The target is a DUF6894 domain-containing protein from Methylobacterium.

Target sequence: MPRFYFDIHDEEWNRDTTGHEFSNLDDAIAQAKRTLPAMALDHLPQNGDHHTVTVLVTDEDGRPVYTATLSFNGLLLGR

Starting nanobody, numbered sequentially along the chain: QVQLVESGGGLVQAGDSLRLACAASGIDVDDAYLGWFRQAPGKEREYIARIIWVVDKAYYADSVKGRYTISRDNAKNTAYLQMNSLKPEDTANYYCAAQIEPGSGRYVDTYDYWGQGTQVTVSS

The predicted pose of the binder on its target:
């Protein structure tokens, strides 16, 4: 089964050196899409009004194959 | 269909180490969104730790950070909680829990499946 690596950037890069096997790229992408919001939710209450989380999916050859970003940008209104 | 069974609890002295296990069935532990919680007598369940295996990212509550470590054995479909430098205030019933869809790891109501718990008692 092909192996994919999930690097995460929130305030710093967290490199995935282990990787995980998936049946295909679509399954790896689905996993990234499910995981990214959960990580954002774990950080939002602590990070104020501006928070960005990015996932970078890399294949076994080191080639980037997918990326996604979630951003939260709060703004106080009435000024 | 999903079952989680905790084990490894017991009576230890302050400063000792203990390793809890969470044996899973009906889900693959390597793909799971697992959390660990504890409940001391007369208190609410307290978040301890959570792991997102697919990105190898673990989170720990401040009360246990540096003392507790999550690991796994995929051949046994089992997750572990290594607890070091135990204190009397760590005395509690310890639970593992799993999310079907990933949500915030800190909140009890985001977890769909729970084990029955394993008691850890730390004497002074």
């Amino acid at each position: 089964m092909p192996r994919f690596y999930f690097d995460i950037h929130d305030e710093e890069w967290n490199r995935d050196t282990t990787g995980h096997e998936f049946s295909n790229l679509d399954d790896a992408i689905a996993q990234a899409k499910r995981t990214l919001p959960a990580m954002a939710l774990d950080h939002l209450p602590q990070n104020g009004d501006h928070h960005t989380v990015t996932v970078l999916v890399t294949d076994e050859d080191g080639r980037p194959v997918y990326t996604a970003t979630l951003s939260f940008n709060g703004l106080l209104l009435g000024r | 269909q999903v079952q989680l069974v905790e084990s490894g609890g017991g009576l230890v002295q302050a400063g000792d180490s203990l390793r809890l296990a969470c044996a899973a069935s009906g889900i693959d532990v390597d793909d799971a969104y697992l959390g660990w919680f504890r409940q001391a007598p007369g208190k609410e369940r307290e978040y301890i730790a959570r792991i997102i295996w697919v990105v190898d990212k673990a989170y720990y509550a401040d009360s246990v950070k540096g003392r507790y470590t999550i690991s796994r054995d995929n051949a046994k479909n089992t997750a572990y909680l290594q607890m070091n430098s135990l204190k009397p205030e760590d005395t509690a019933n310890y639970y593992c829990a799993a999310q079907i869809e990933p949500g915030s790891g800190r909140y009890v109501d985001t977890y769909d499946y729970w084990g029955q718990g394993t008691q850890v008692t730390v004497s002074s």

All structures here, and every rise, fall or lack of change in binding, are computed rather than measured.

## Round 1: position 54

Replacing the binder's Val54 with Leu, in CDR2, sends computed binding up. The starting nanobody cannot be placed reliably, but Leu54 now nestles among target Phe6, Phe22, Gln31, Ala32 and Thr35, with a backbone hydrogen bond to His20. Leucine's extra reach probably lets it fill this largely nonpolar pocket. It is carried forward.

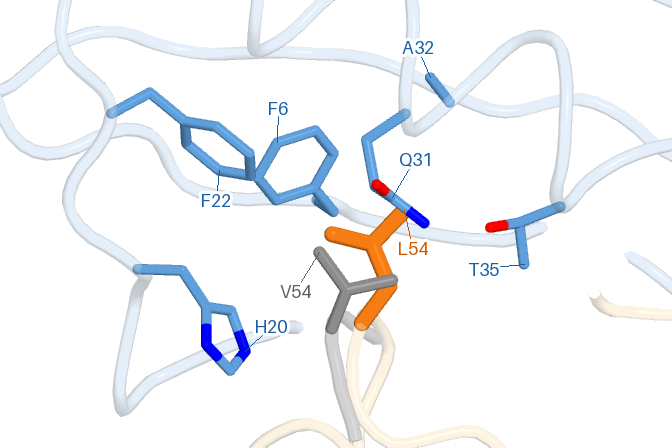
Val54 to Leu among target Phe6, His20, Phe22 and Thr35, with the old side chain gray, the new one orange and target residues blue. Each close-up shows one of several predicted models, with close polar atoms joined by dashes; some don't hold up in repeat predictions, and the text doesn't count them.

## Round 2: all three loops

Asp31 to Leu, Val55 to Phe, Ile100 to Thr and Pro102 to Val come together, and computed binding goes up. Where the binder's Val55 reached target Ile8 and Met39, Phe55 adds Phe6, Thr35, Leu36 and the target's own Val55, plus a backbone hydrogen bond to Asn14. The ring seems to fill a hydrophobic space between helix and strands.

Leu31 newly meets target Gln31, Thr100 grazes Arg34, and Val102 keeps Arg34 while trading Thr35 for Ala38. All four replacements stay, sharing the credit.

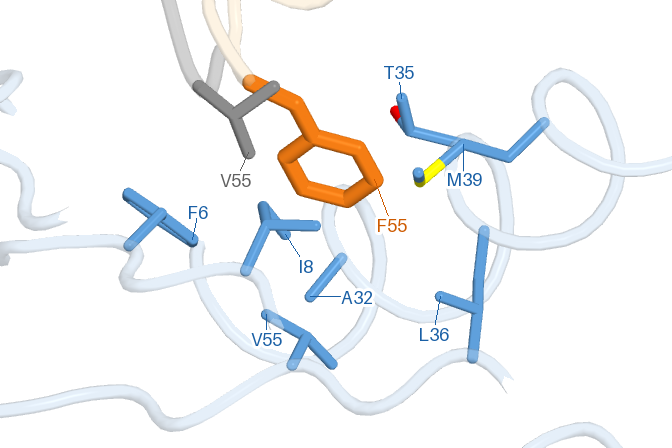
Val55 to Phe with target Phe6, Ile8, Leu36 and Met39.

## Round 3: positions 55 and 106

With Phe55 to Val and Arg106 to Glu, computed binding goes down. Valine gives up target Phe6, Leu36, Met39 and Val55, while Glu106 in CDR3 brings a negative charge close to target Asp42. Lost packing and repulsion could both contribute, and neither replacement is kept.

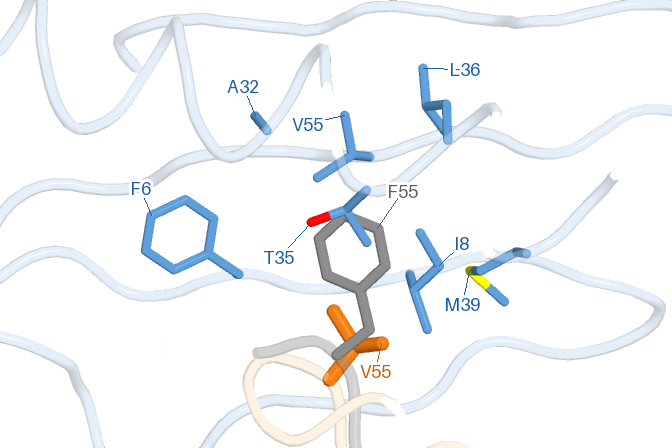
Phe55 to Val with target Phe6, Ile8, Thr35 and Met39.

## Round 4: positions 57 and 101

Lys57 to Arg with Glu101 to Arg takes computed binding down. Arg57 stays against target Met39 and gains a salt bridge to Asp10, while position 101 loses a glancing contact with target Arg34. The contacts do not readily explain the drop, and the pair is discarded.

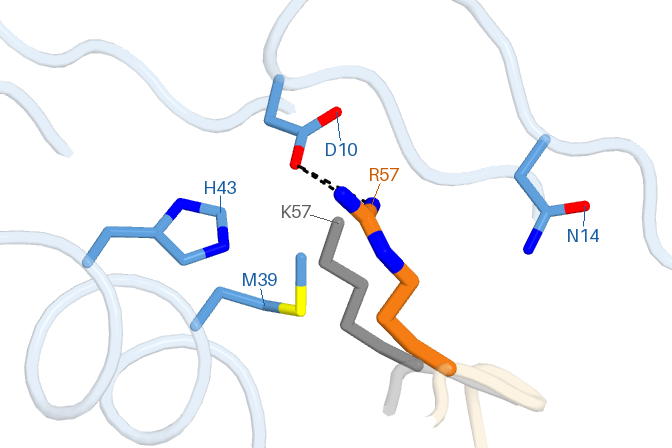
Lys57 to Arg near target Asp10, Asn14 and Met39.

## Round 5: position 30

Asp30 to Leu, in CDR1, leaves computed binding about the same. Leucine loses the hydrogen bond to target His20 but still touches it, and adds packing and a backbone hydrogen bond with target Gln31. The trade looks even, and Asp30 stays.

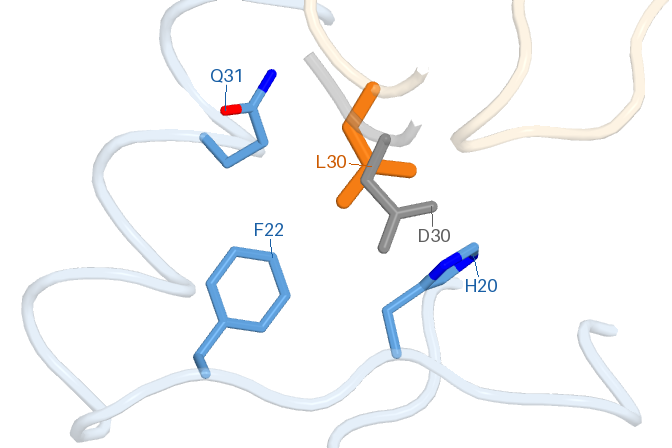
Asp30 to Leu beside target His20, Phe22 and Gln31.

## Round 6: positions 29 and 32

After Val29 to Ala and Ala32 to Leu in the binder, computed binding goes up. Neither CDR1 position had a lasting contact before. Now Ala29 touches target Phe22 and forms a backbone hydrogen bond to Gln31, while Leu32 rests on target Thr35.

Binder Asp30 leaves target His20 for a backbone hydrogen bond to Arg34, and binder Arg106 gains a salt bridge to Asp42. CDR1 appears to sit better along the helix, and both replacements are kept.

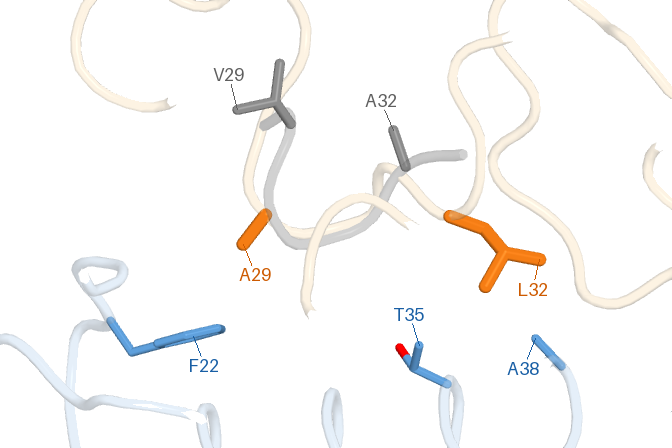
Val29 to Ala and Ala32 to Leu near target Phe22, Thr35 and Ala38, with the old binder laid onto the new pose.

## Round 7: position 54

Leu54 to Ile brings computed binding down. Isoleucine holds target Phe6, His20, Gln31 and Thr35 but loses Phe22 and Ala32. Since the side chains are the same size, shape is the likely cause: branching next to the backbone seems to suit this pocket less well. Leu54 remains.

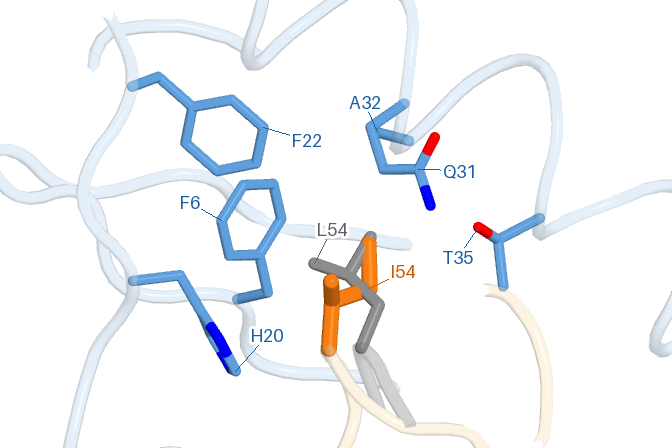
Leu54 to Ile among target Phe6, Phe22, Ala32 and Thr35.

## Round 8: position 29

With Ala29 to Glu, computed binding is essentially unchanged. Glutamate preserves the contact with target Phe22 and the backbone hydrogen bond to Gln31, although it approaches the like-charged Asp27. Those contacts may depend little on the side chain's tip. Ala29 is retained.

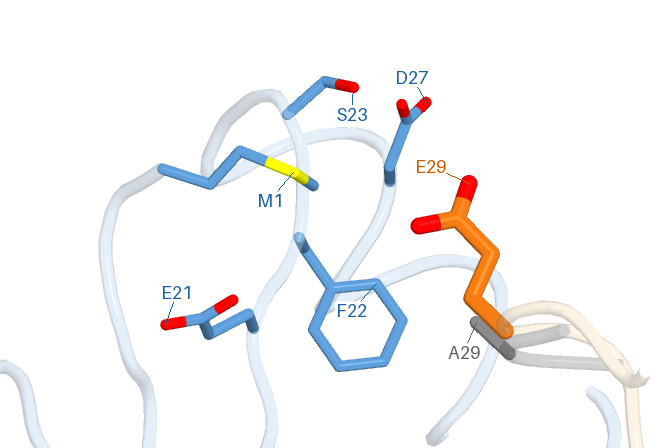
Ala29 to Glu near target Glu21, Phe22 and Asp27.

## Round 9: positions 101 and 105

Glu101 to Gln and Gly105 to Asn are paired in CDR3, and computed binding goes down. Position 101 loses its light touch on target Arg34. Gly105 had a backbone hydrogen bond to target Asp42, and Asn105 both hydrogen-bonds to that residue and lies against it. Losing the negative charge or glycine's flexibility might be costly, but the contacts cannot settle it. Both are dropped.

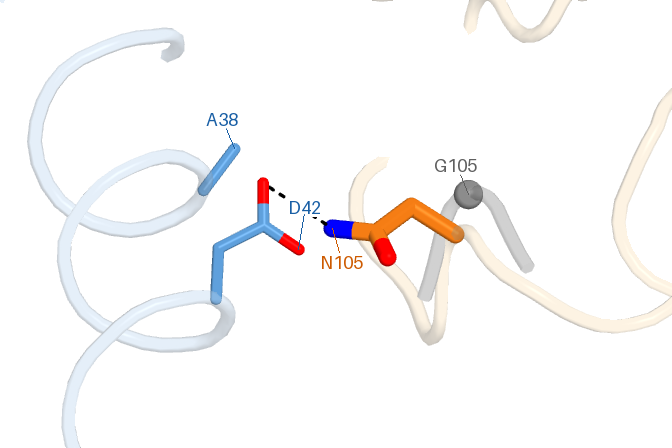
Gly105 to Asn beside target Ala38 and Asp42.

## Round 10: positions 55 and 106

Phe55 to Leu with Arg106 to His sends computed binding sharply down. Of the ring's target partners, leucine keeps only Ile8, and His106 merely brushes target Asp42 where arginine formed a salt bridge. Hydrophobic packing and charge pairing suffer together, so neither can be singled out. The best design so far stands.

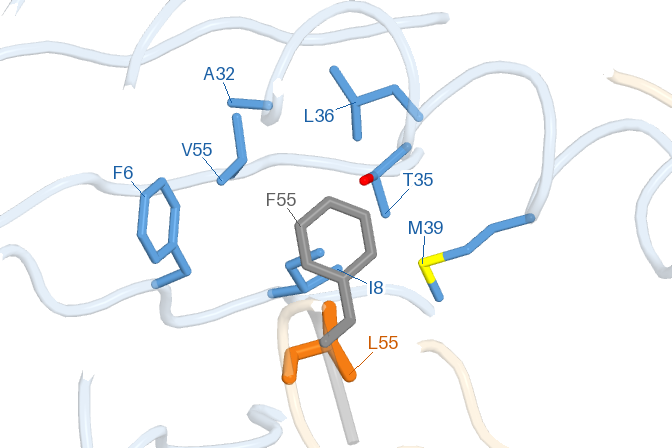
Phe55 to Leu with target Phe6, Ile8, Leu36 and Met39.

## Round 11: position 55

Phe55 to Val is now made alone, and computed binding goes down. Valine touches just Ile8 on the target and loses the backbone hydrogen bond to Asn14. This isolates the value of phenylalanine, which probably spans a space that valine cannot. Phe55 stays.

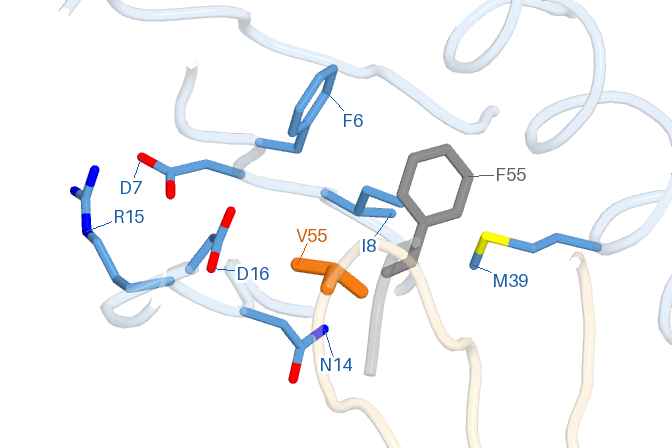
Phe55 to Val near target Phe6, Ile8, Asn14 and Met39.

## Round 12: positions 32 and 54

With Leu32 to Pro and Leu54 to Trp, computed binding goes far down. Trp54 hydrogen-bonds to target Thr35 but loses Phe22 and Ala32, and Pro32 meets target Ala38 instead of Thr35. The whole binder shifts, and its Phe55 loses target Asn14 and Thr35. An oversized indole or a proline-constrained loop could be responsible, and neither is kept.

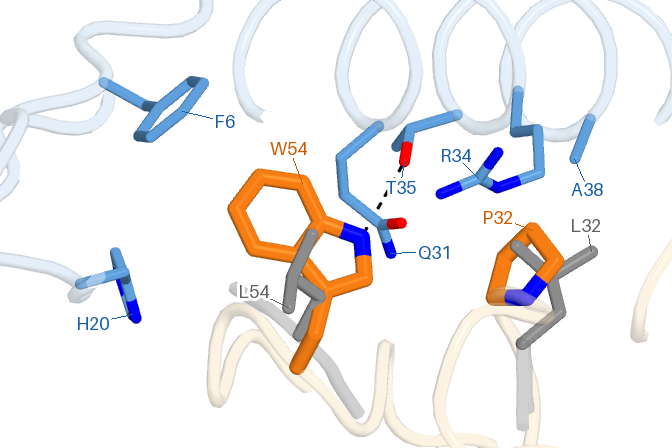
Leu54 to Trp and Leu32 to Pro near target Phe6, Thr35 and Ala38, with the old binder laid onto the new pose.

## Round 13: position 54

Leu54 to Phe, on its own, drives computed binding steeply down. The ring contacts target His20, Phe22 and Gln31 but loses Phe6, Ala32, Thr35 and the backbone hydrogen bond to His20. It seems too bulky to sit where leucine does, and Leu54 is retained.

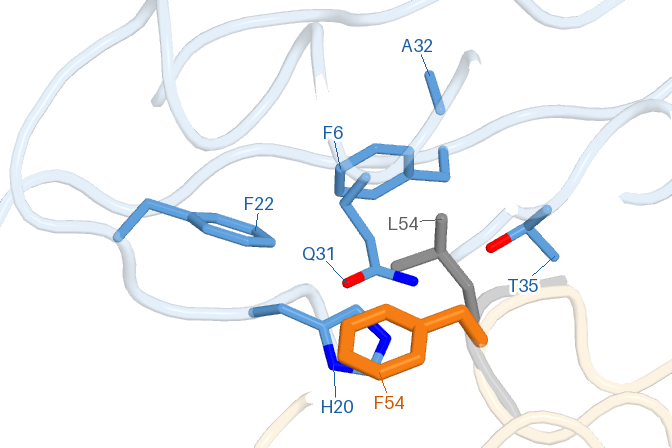
Leu54 to Phe among target Phe6, His20, Phe22 and Gln31.

## Round 14: position 57

When Lys57 to Arg is made alone, computed binding goes up. By now lysine already pairs with target Asp10 and touches Met39, and arginine does the same, perhaps with better geometry from its broad guanidinium group. Arg57 is carried forward. This casts suspicion on Glu101 to Arg in round 4, although the surrounding design has since changed.

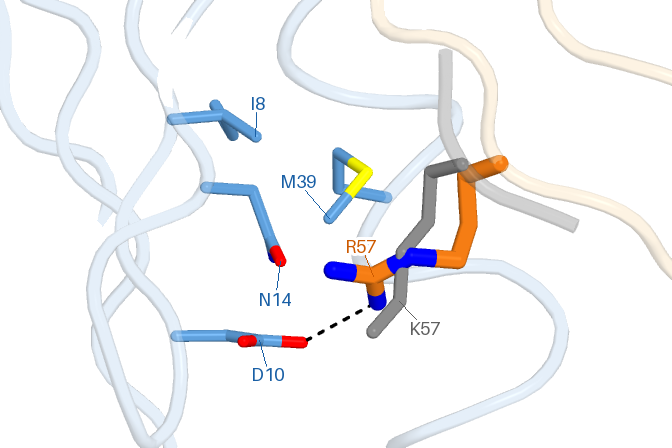
Lys57 to Arg with target Ile8, Asp10, Asn14 and Met39.

## Round 15: positions 28 and 110

Asp28 to Thr in CDR1 and Thr110 to Glu in CDR3 move computed binding up. Neither position holds a steady contact with the target before or after, so the contacts offer no explanation. Both join the best design so far.

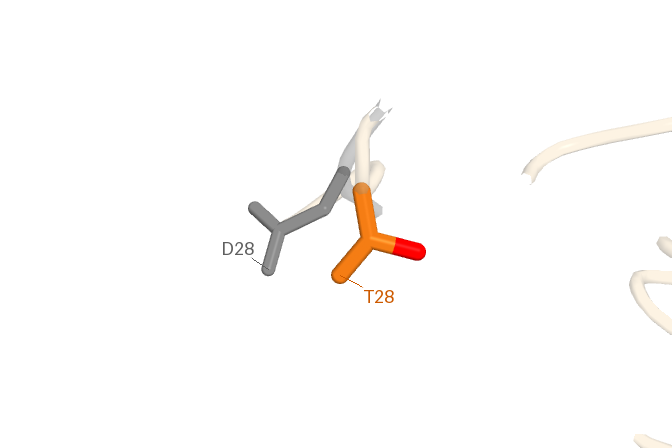
Asp28 to Thr, with no target residue close enough to draw.

## Round 16: position 50

Arg50 to Phe takes computed binding down. This CDR2 arginine forms a salt bridge with target Asp42, whereas phenylalanine finds no lasting partner. The lost charge pair is the likely cost, and Arg50 stays.

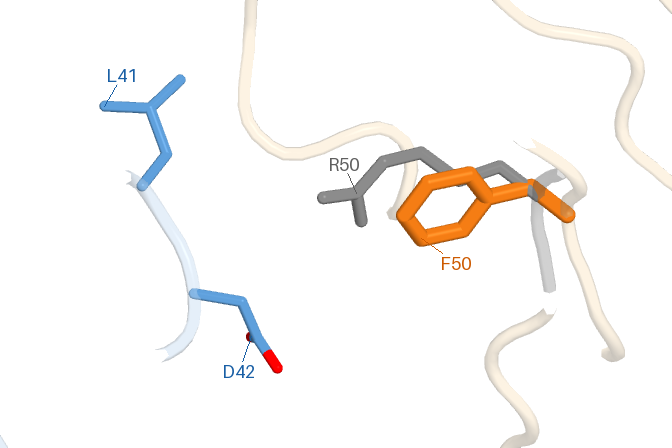
Arg50 to Phe near target Leu41 and Asp42.

## Round 17: position 32

Following Leu32 to Trp, computed binding goes down a long way. Tryptophan keeps target Thr35 and adds Ala38, but binder Leu31 loses its backbone hydrogen bond to target Gln31, and binder Val102 comes off Arg34. The large ring may gain its contact by unseating its neighbours. Leu32 remains.

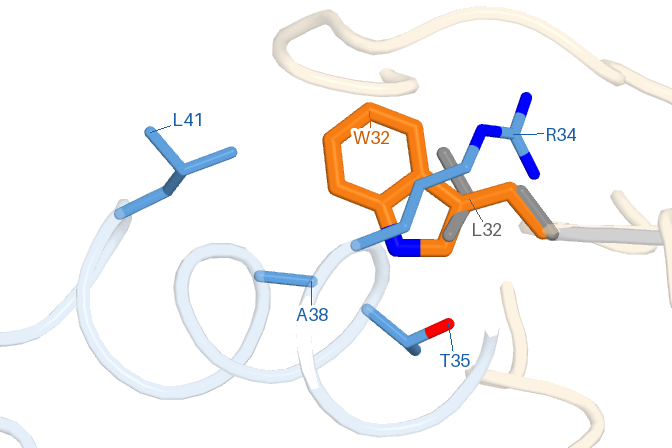
Leu32 to Trp beside target Arg34, Thr35 and Ala38.

## Round 18: position 29

Ala29 to Ser leaves computed binding roughly level. Serine still touches target Phe22 and makes a backbone hydrogen bond to Gln31, which alanine lacks at this stage. As glutamate also suggested, the position seems tolerant. Ala29 is kept.

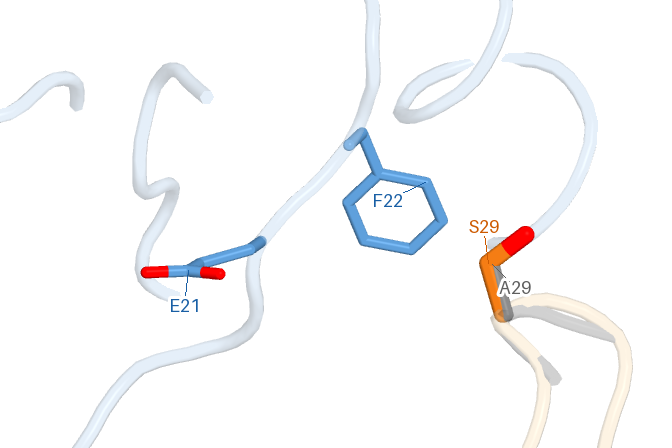
Ala29 to Ser beside target Glu21 and Phe22.

## Round 19: position 55

With Phe55 to Met, computed binding goes sharply down. Methionine reaches target Ile8, Thr35 and Met39 but loses Phe6, Leu36, Val55 and the backbone hydrogen bond to Asn14. A flexible hydrophobic chain apparently cannot stand in for the flat ring, and Phe55 stays.

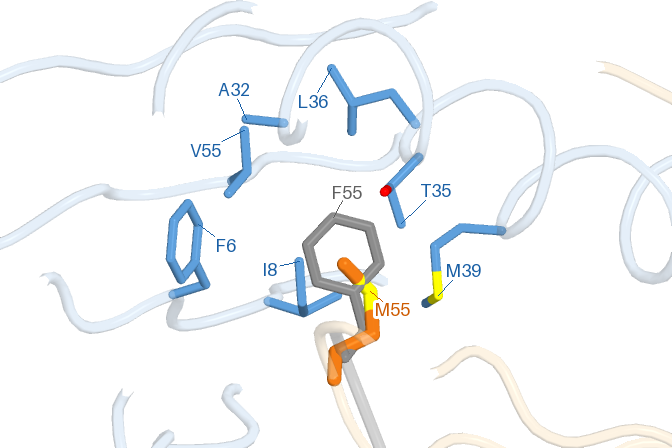
Phe55 to Met with target Phe6, Ile8, Thr35 and Met39.

## What this target wants

The best design overall comes from round 15, with a confidently predicted interface and computed binding far above the start. Its replacements are Thr28, Ala29, Leu31, Leu32, Leu54, Phe55, Arg57, Thr100, Val102 and Glu110.

Final sequence: QVQLVESGGGLVQAGDSLRLACAASGITADLLYLGWFRQAPGKEREYIARIIWLFDRAYYADSVKGRYTISRDNAKNTAYLQMNSLKPEDTANYYCAAQTEVGSGRYVDEYDYWGQGTQVTVSS

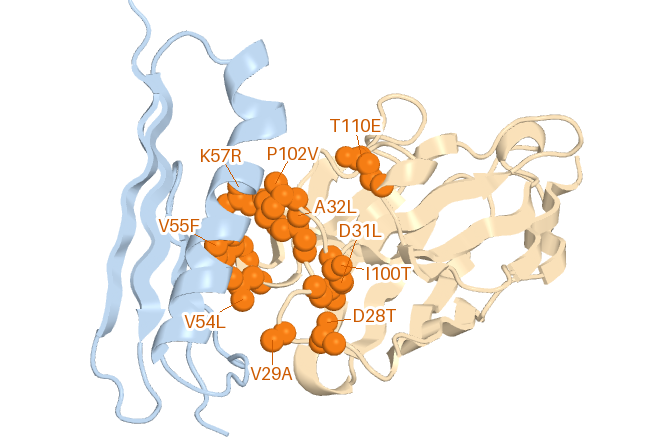
The final complex, with the target pale blue, the binder pale orange and side chains that differ from the start as orange spheres.

The predictions favor a closely fitted hydrophobic core on CDR2. Binder position 54 prefers leucine against target Phe6, Phe22 and Ala32, while position 55 prefers phenylalanine against target Phe6, Ile8, Leu36 and Met39. Hydrophobicity alone is not enough: isoleucine or phenylalanine at 54, and valine or methionine at 55, each lower computed binding.

Beside that core, they favor positive charge, with binder Arg57 facing target Asp10, and Arg50 and Arg106 facing target Asp42, though Arg106 is never tested alone. In CDR1, position 29 accepts alanine, serine or glutamate, and a medium-sized leucine at 32 sits well on target Thr35. The predictions argue against tryptophan at 32, against stripping Asp42 of its arginine partners and, more tentatively, against replacing binder Glu101.